Side-chain replacements in a minibinder against tomato LAT52

The starting design was a 63-residue minibinder that laid four strands and a helix against the anther-specific protein LAT52 of Solanum lycopersicum. All structures and binding outcomes described here were predicted by a model, not measured.

Target sequence: NFAHCRPEVFDVEGKVYCDTCRVQFETKLSENLEGATVKLQCRNISTEAETFSVEGVTDKDGKYKLTVNGDHENDICEVTVVKSPREDCKESVSGYEKARIECSDNVGIHNAVRFANPLFFMKAESVQGCKEALDELGLFPLEF

Starting binder: MKYIIVLMDEKTEQLFVVRGEAESEEEFLEIIREEAKKSGDRIMYVMTQEGDERRFYKLYPKR

Modelled complex:
């Protein structure tokens, strides 16, 4: 009897930022993108058939939260950027507009939250100060 | 290992990147050397990531 069973439910959280330096990773000059549209899609590993899909919009801190229903142990689930809210920061990079997440029910807690890697759109040109921001990150010299 | 190579366009001074993966540190160093031959002094930085561990390098061309 499965009278007490219910669909597995968990949240996927992540963020979208504006890559003001066009380096495809966060710097101190990156800006949170409020109002960006994202889509989570799950597909069966074997058949590639879509098993789940939901969209969301980022909040004032550039963060989103998507609720996922069901057991996706045999699925690959990914969050993709869909639309930028800013005309000046809307370029995406083919092949890098997605973040893969684990959506299986093996977490072991009722309100499990999964965190996706940050996603981004890019400005058309780097802003001033990007070299200085990057110099602050460089810890090791490498001669080539 | 995943990597991002940050370069600067000499005419516009805009930054751009080349991304990829290397199966070993030896392969990674060879990739950097090959990119340096093509790009010369335009290579500015490299970020590498293995698992959750990131490292940042500032590149200096050899004389």
């Amino acid at each position: 009897n499965f009278a007490h069973c219910r669909p597995e439910v968990f949240d996927v959280e992540g963020k979208v930022y504006c890559d003001t330096c066009r380096v495809q990773f966060e710097t101190k000059l990156s800006e949170n993108l409020e109002g960006a549209t994202v889509k989570l899609q799950c597909r069966n590993i074997s058949t590639e058939a879509e098993t789940f899909s939901v969209e969301g919009v980022t909040d004032k801190d550039g963060k989103y939260k998507l609720t996922v229903n069901g057991d996706h142990e045999n699925d690959i689930c990914e969050v993709t950027v869909v639309k930028s809210p800013r005309e000046d920061c809307k370029e995406s990079v083919s092949g890098y507009e997605k973040a893969r997440i684990e959506c299986s029910d093996n977490v072991g807690i009722h309100n499990a939250v999964r965190f996706a890697n940050p996603l981004f759109f890019m400005k058309a040109e780097s802003v001033q100060g990007c070299k200085e921001a990057l110099d602050e990150l460089g810890l090791f010299p490498l001669e080539f | 290992m995943k990597y991002i190579i940050v370069l600067m366009d000499e005419k516009t001074e805009q930054l751009f990147v080349v991304r990829g993966e290397a199966e070993s540190e030896e392969e990674f160093l060879e990739i950097i050397r090959e990119e340096a031959k093509k790009s010369g002094d335009r290579i500015m930085y490299v970020m590498t990531q293995e698992g959750d561990e990131r490292r940042f390098y500032k590149l200096y061309p050899k004389r």

The binder's I4, V6, V17 and M47 covered a target loop formed by V23, Q24 and F25. Its fourth strand paired backbone to backbone with the target's tail, F140 to F144, while its Y45 and K58 met D135 on a target helix. Each step was made from the baseline, the best design up to that point, and compared with it.

The first step combined I4K and M8F. I4 had rested on target Q24 and F25, and M8 had grazed target K131. Predicted affinity was reduced, and the start remained the baseline. F8 settled against target K131, and K4 hydrogen-bonded to the backbone of target Q24 but left F25. Lost nonpolar contact may have outweighed these gains.

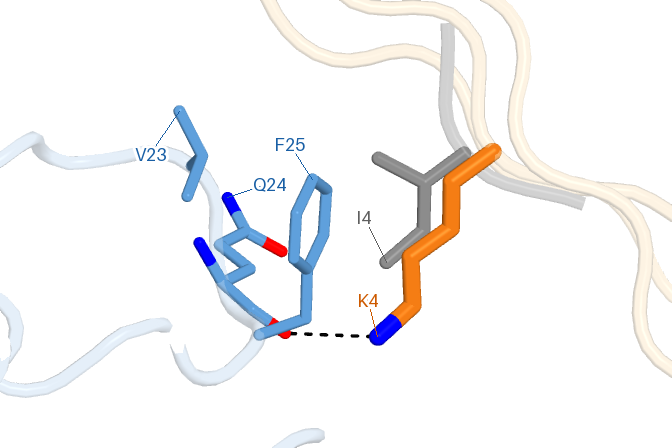
I4K beside target V23, Q24 and F25, with the old side chain gray, the new one orange and target residues blue. Only one of the repeated predictions is pictured each time, with dashes for its possible hydrogen bonds; the discussion ignores those that don't recur across predictions.

Next came Q14E, K58R and Y60I. Q14 had touched target E125 and S126, K58 had paired with target D135, and Y60 had lain on target P141. In the model, these replacements appeared to weaken binding, and they were dropped. R58 and I60 preserved the salt bridge and strand pairing, but E14 lost steady contact, possibly repelled by target E125.

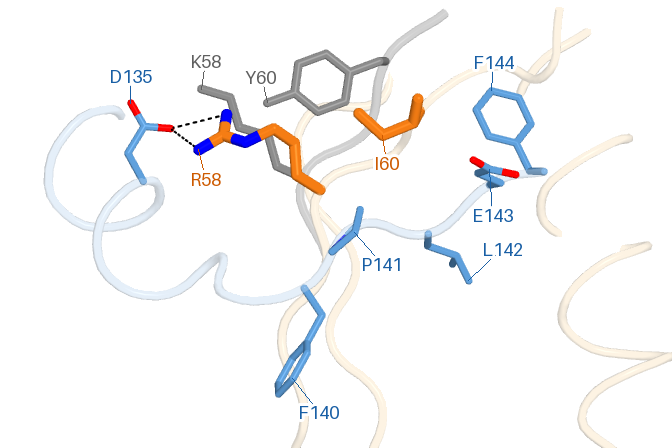
K58R and Y60I with target D135 and F140 to F144.

M8F was then paired with L15F. M8 had only brushed target K131, and L15 had skimmed target residues including V23, C130 and L134. The prediction was for slightly stronger binding, and both entered the baseline. F8 now leaned on target K131, and F15 on target C130, K131 and L134. The larger rings probably closed gaps against the target helix.

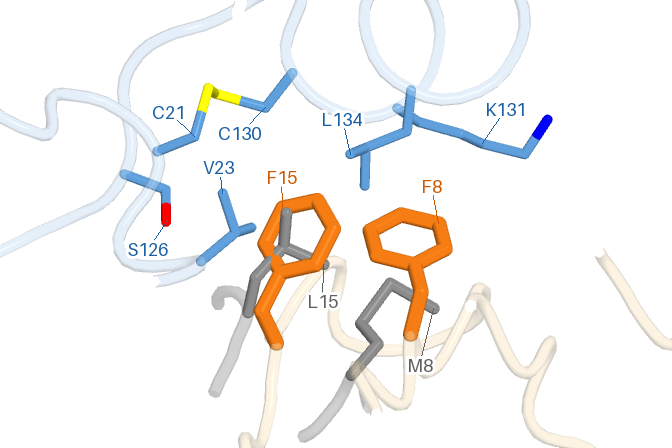
L15F and M8F near target V23, C130, K131 and L134.

The fourth step made I4K, V6P and T48I. I4 had touched target Q24 and F25, V6 had touched target V23, and T48 had no stable partner. Modelled binding moved upward, and all three were carried forward. P6 spanned target V23, F25 and L134, while K4 bonded to the target Q24 backbone and still reached F25. The compact proline ring may have fitted between target loop and helix, though its share was not isolated.

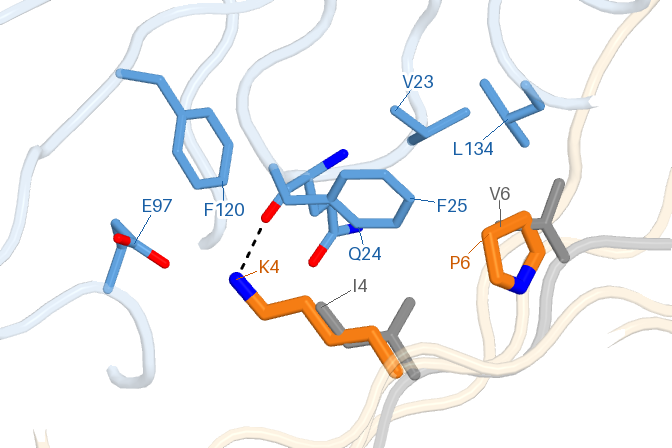
I4K and V6P with target V23, Q24, F25 and L134.

F8Q and Q14K replaced the ring on target K131 and the glutamine bonded to the target S126 backbone. This variant was predicted to bind less tightly than the baseline and was set aside. K14 formed a salt bridge with target E125, but Q8 scarcely reached target K131. The new charge pair apparently did not repay the lost packing and hydrogen bonding.

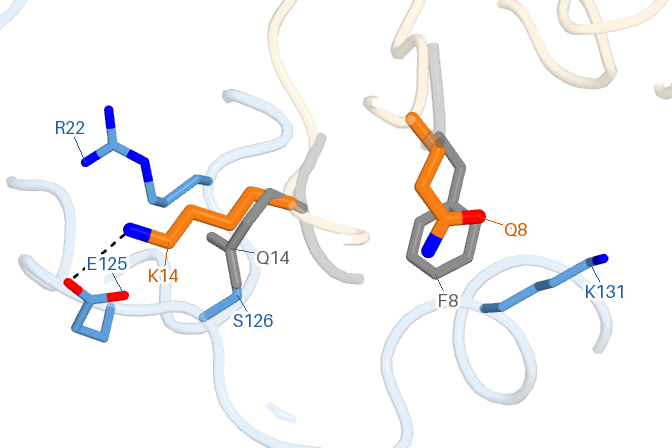
Q14K and F8Q near target E125, S126 and K131.

E13T and V46M followed. E13 had hydrogen-bonded to target Q128, and V46 had lightly touched target L142. Computed affinity fell, and the baseline stood. T13 lost the hydrogen bond, plausibly because it was too short, and M46 added bulk without gaining contact. The binder's I32 and R33 also slipped off target F144.

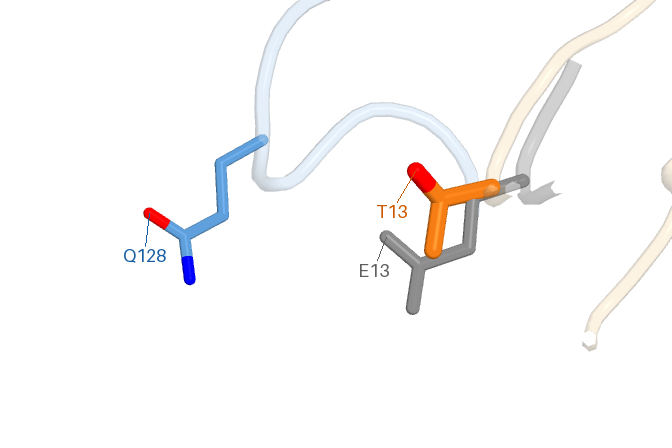
E13T beside target Q128.

The seventh step joined E13T to F15Q and M47G. Besides the bond from E13 to target Q128, this involved F15, seated on target V23, C130 and L134, and M47, on target F25. The modelled binder appeared far worse at binding and was rejected. It could not be placed reliably on the target, probably because two nonpolar supports had been removed together.

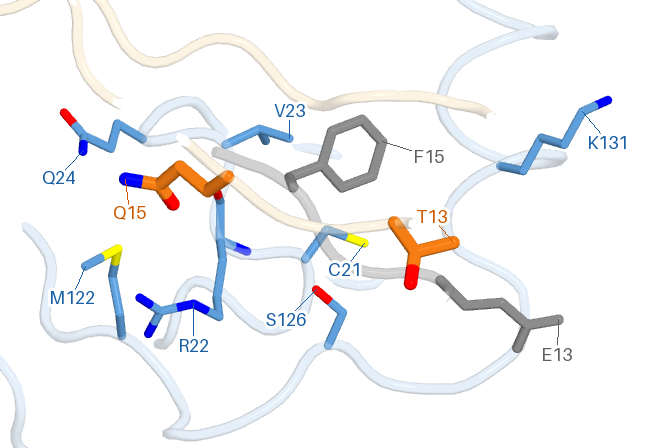
F15Q and E13T with target V23, S126 and K131.

Q14K was next combined with K58R. Q14 had contacted target E125 and S126, and K58 target D135, L139 and F140. The call from the model was weaker binding, so neither was kept. K14 and R58 made salt bridges with target E125 and D135 respectively, but hydrogen bonds to the target backbone at S126 and F140 disappeared, which may account for the decline.

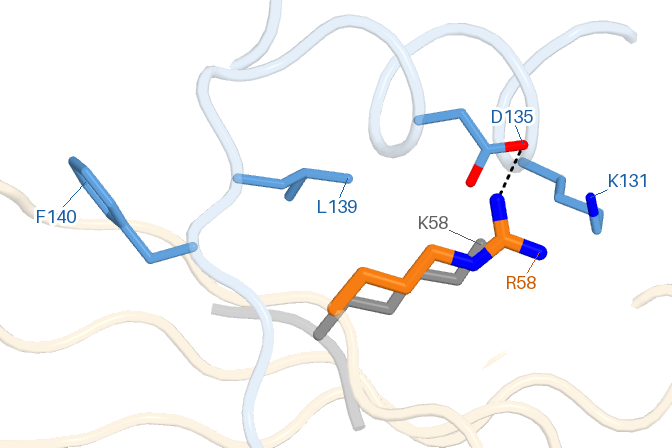
K58R among target K131, D135, L139 and F140.

R19F, F56I and K58Y came together. R19 had engaged target Q24, Y96 and E97, F56 had covered target F25, L137 and L139, and K58 had paired with target D135. Predicted binding moved sharply downward, leaving the baseline in place. No dependable bound arrangement emerged. Removing two salt bridges while shrinking a nonpolar contact was a plausible cause.

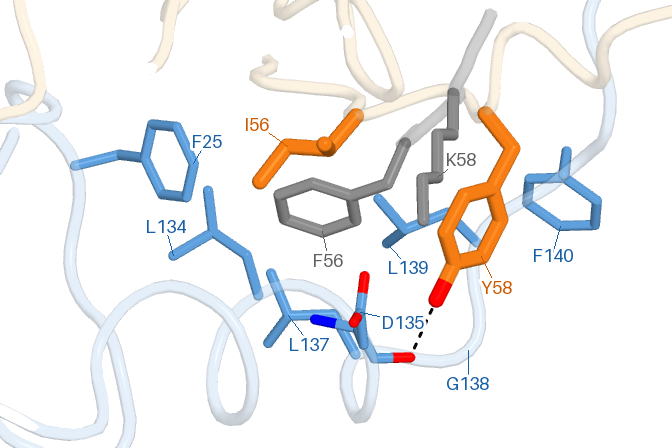
K58Y and F56I with target F25, D135, L137 and L139.

The tenth step made S39A and R54P. S39 had no lasting target contact, and R54 had just reached target F25 and E26. The variant was predicted to bind less tightly and was discarded. Neither new residue engaged the target, while binder I32 and R33 left target F144. Any effect was probably indirect, and the contacts did not establish its cause.

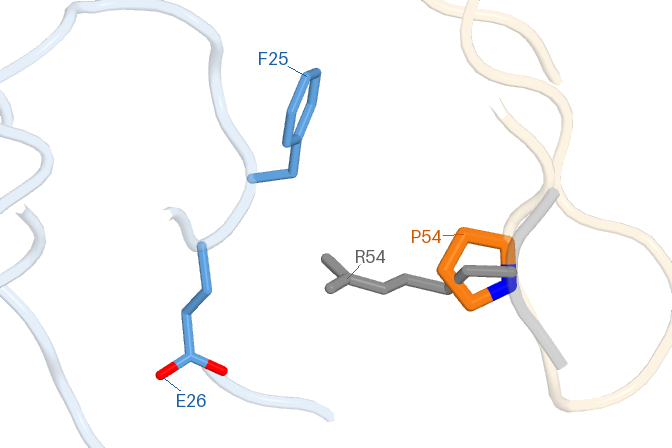
R54P near target F25 and E26.

P6V and E13N altered the proline lying across target V23, F25 and L134 and the glutamate bonded to target Q128. Predicted affinity was greatly reduced, and both were dropped. V6 held only target V23, and N13 made merely glancing contacts. This was consistent with proline bridging the target's loop and helix, although the lost hydrogen bond may have contributed.

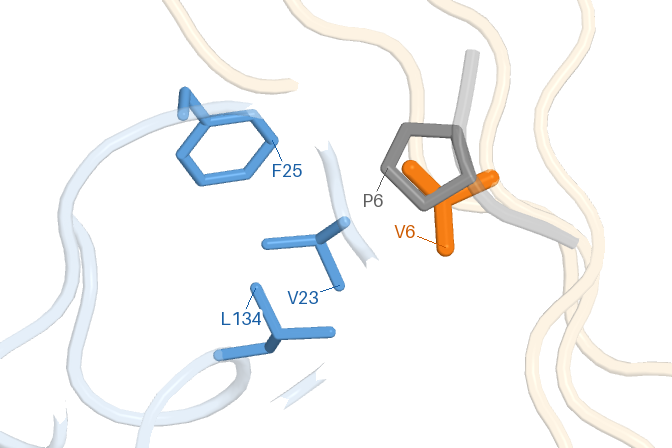
P6V against target V23, F25 and L134.

R54P, F56Y and L59V all lay in the fourth strand. R54 had grazed target F25 and E26, F56 had covered target F25, L137 and L139, and L59 had met target F144. In the model, binding appeared no better or worse, and the baseline was retained. Y56 kept the ring's contacts, V59 added target L142, and backbone bonds to that residue formed. Gains there may have offset losses elsewhere.

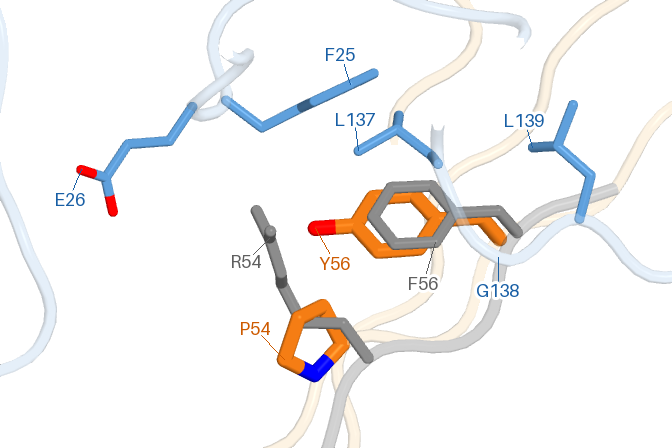
F56Y and R54P with target F25, E26, L137 and L139.

F15Y and F56V changed two rings, the first on target V23, C130 and L134, the second on target F25, L137 and L139. The prediction was flat, and neither was adopted. Y15 kept its packing and gained a backbone hydrogen bond to target S126, while V56 still reached target F25 and L137. Position 56 therefore seemed not to require an aromatic ring.

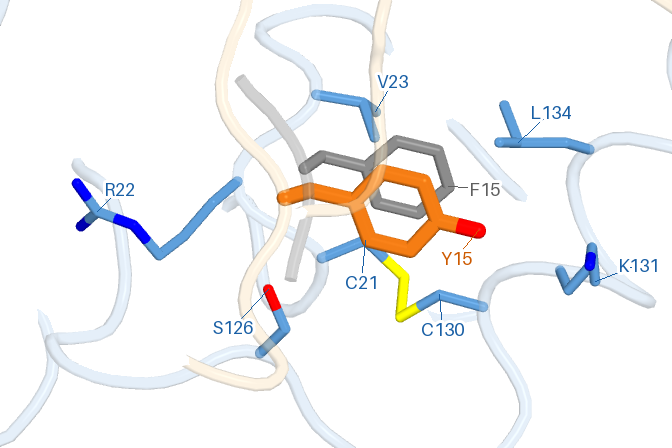
F15Y among target V23, S126, C130 and L134.

The next step made Q14E, R54I and Y60I. Q14 had touched target E125 and S126, R54 had skirted target F25 and E26, and Y60 had rested on target P141. Modelled binding moved neither up nor down, and the baseline stayed. E14 hydrogen-bonded to target S126, and I60 retained target P141. This tolerance cast suspicion on K58R in the second step, though the baseline had since changed.

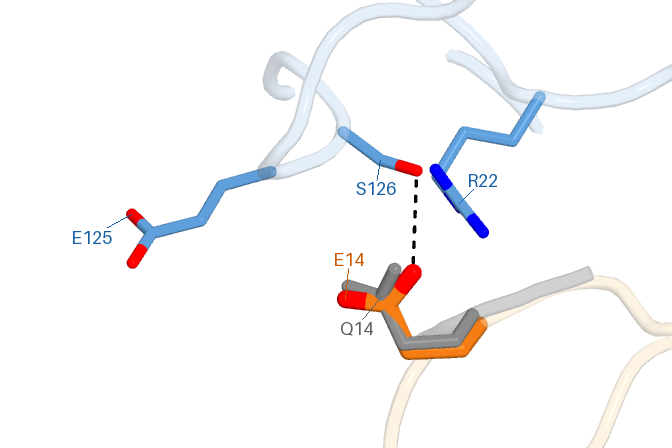
Q14E beside target R22, E125 and S126.

V46A and L59V shortened two side chains, one in faint contact with target L142 and the other lying on target F144. This variant was predicted to bind more tightly and became the baseline. A46 made no steady contact, but V59 touched both target residues, and binder K58 and Y60 gained backbone bonds to target L142. The smaller side chains may together have let the target's tail settle closer.

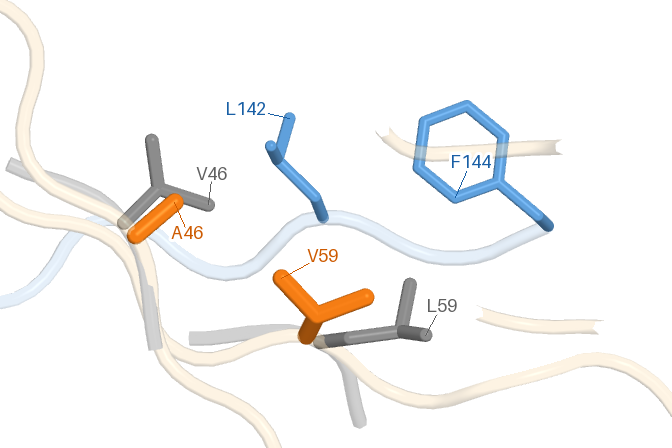
L59V and V46A with target L142 and F144.

F8W, P61M and K62G followed. F8 had leaned on target K131, P61 had brushed target F144, and K62 had both lain against F144 and bonded to its backbone. The model left binding about where it was, and none was kept. W8 still met target K131, M61 remained marginal, and G62 preserved the backbone bond, suggesting that the side chain at 62 mattered little.

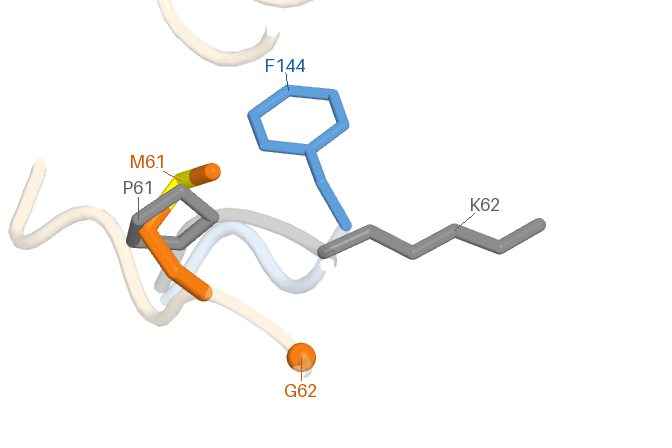
K62G and P61M beside target F144.

I32A and R54I replaced a helix residue resting on target F144 and an arginine at the edge of target F25 and E26. The model called for much weaker binding, and the pair was rejected. A32 lost target F144 and hardly reached L142, while I54 had no stable partner. Since R54I had been tolerated in another combination, lost bulk at 32 was the likelier cause, whether at the interface or within the binder's fold.

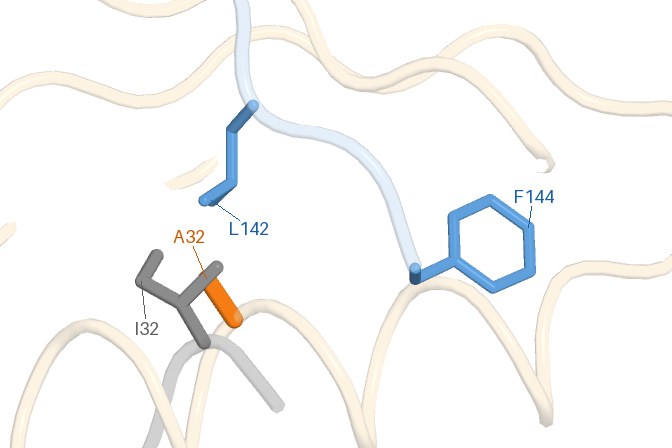
I32A near target L142 and F144.

Y60I was then paired with P61R. Y60 had lain on target P141 and E143, and P61 had grazed target F144. Predicted binding did not move appreciably, so the baseline stood. I60 gave up target P141 but kept E143 and the backbone bonds to L142 and F144, while R61 stayed peripheral. Strand pairing seemed to matter more here than side-chain identity.

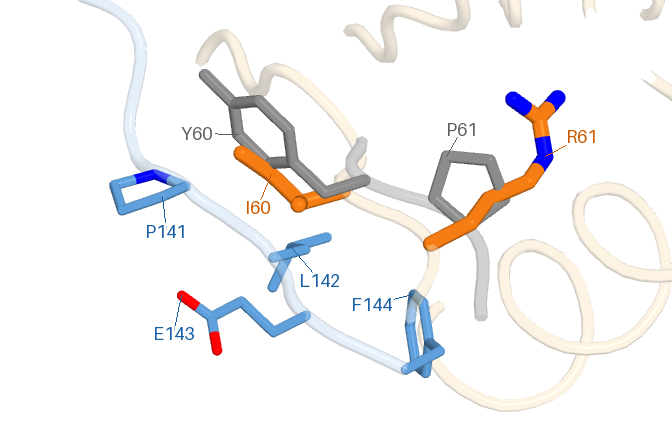
Y60I and P61R along target P141 to F144.

P6Y and E13L replaced the proline on target V23, F25 and L134 and a glutamate by then only loosely touching target S126 and Q128. The variant was predicted to bind far less tightly and was dropped. Y6 bonded to the target V23 backbone but lost L134, and binder V17 and M47 left target V23 and F25. L13 remained marginal, so crowding by the tyrosine was the more plausible explanation.

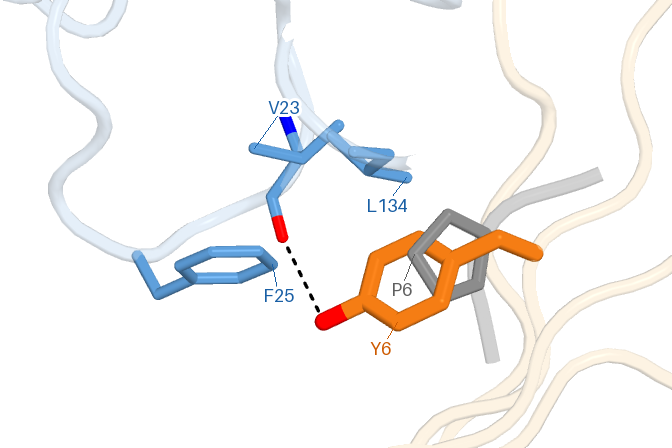
P6Y against target V23, F25 and L134.

The best design overall came from the fifteenth step and carried I4K, V6P, M8F, L15F, V46A, T48I and L59V. It was predicted to bind far better than the start, with a confidently modelled interface.

Final binder: MKYKIPLFDEKTEQFFVVRGEAESEEEFLEIIREEAKKSGDRIMYAMIQEGDERRFYKVYPKR

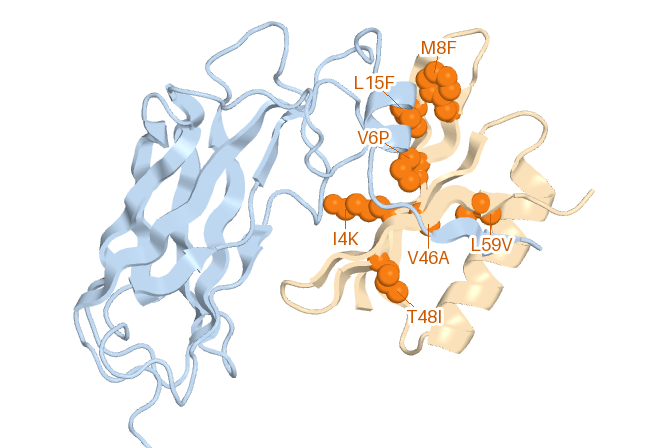
The whole final complex, with the target pale blue, the binder pale orange and side chains that differ from the start as orange spheres.

The predictions favored a close nonpolar fit across target V23, F25 and L134. The binder supplied it with proline at 6, phenylalanine or tyrosine at 15, and support from V17, M47 and a ring or valine at 56, while an aromatic residue at 8 lay against target K131. Around this patch, the favored design bonded K4 and Q14 to the target backbone, and Y45 and K58 to target D135. Along the target's tail, the predictions favored intact strand pairing, isoleucine at 32 against target F144, and the smaller pair A46 and V59. Binder positions 60 to 62 tolerated varied side chains.

Because replacements came in groups, individual contributions remained inferences. The combinations most strongly disfavored put valine or tyrosine in place of binder P6, cut back I32, stripped the nonpolar side chains from 15 and 47, or removed the positive charges at 19 and 58 alongside a change at 56.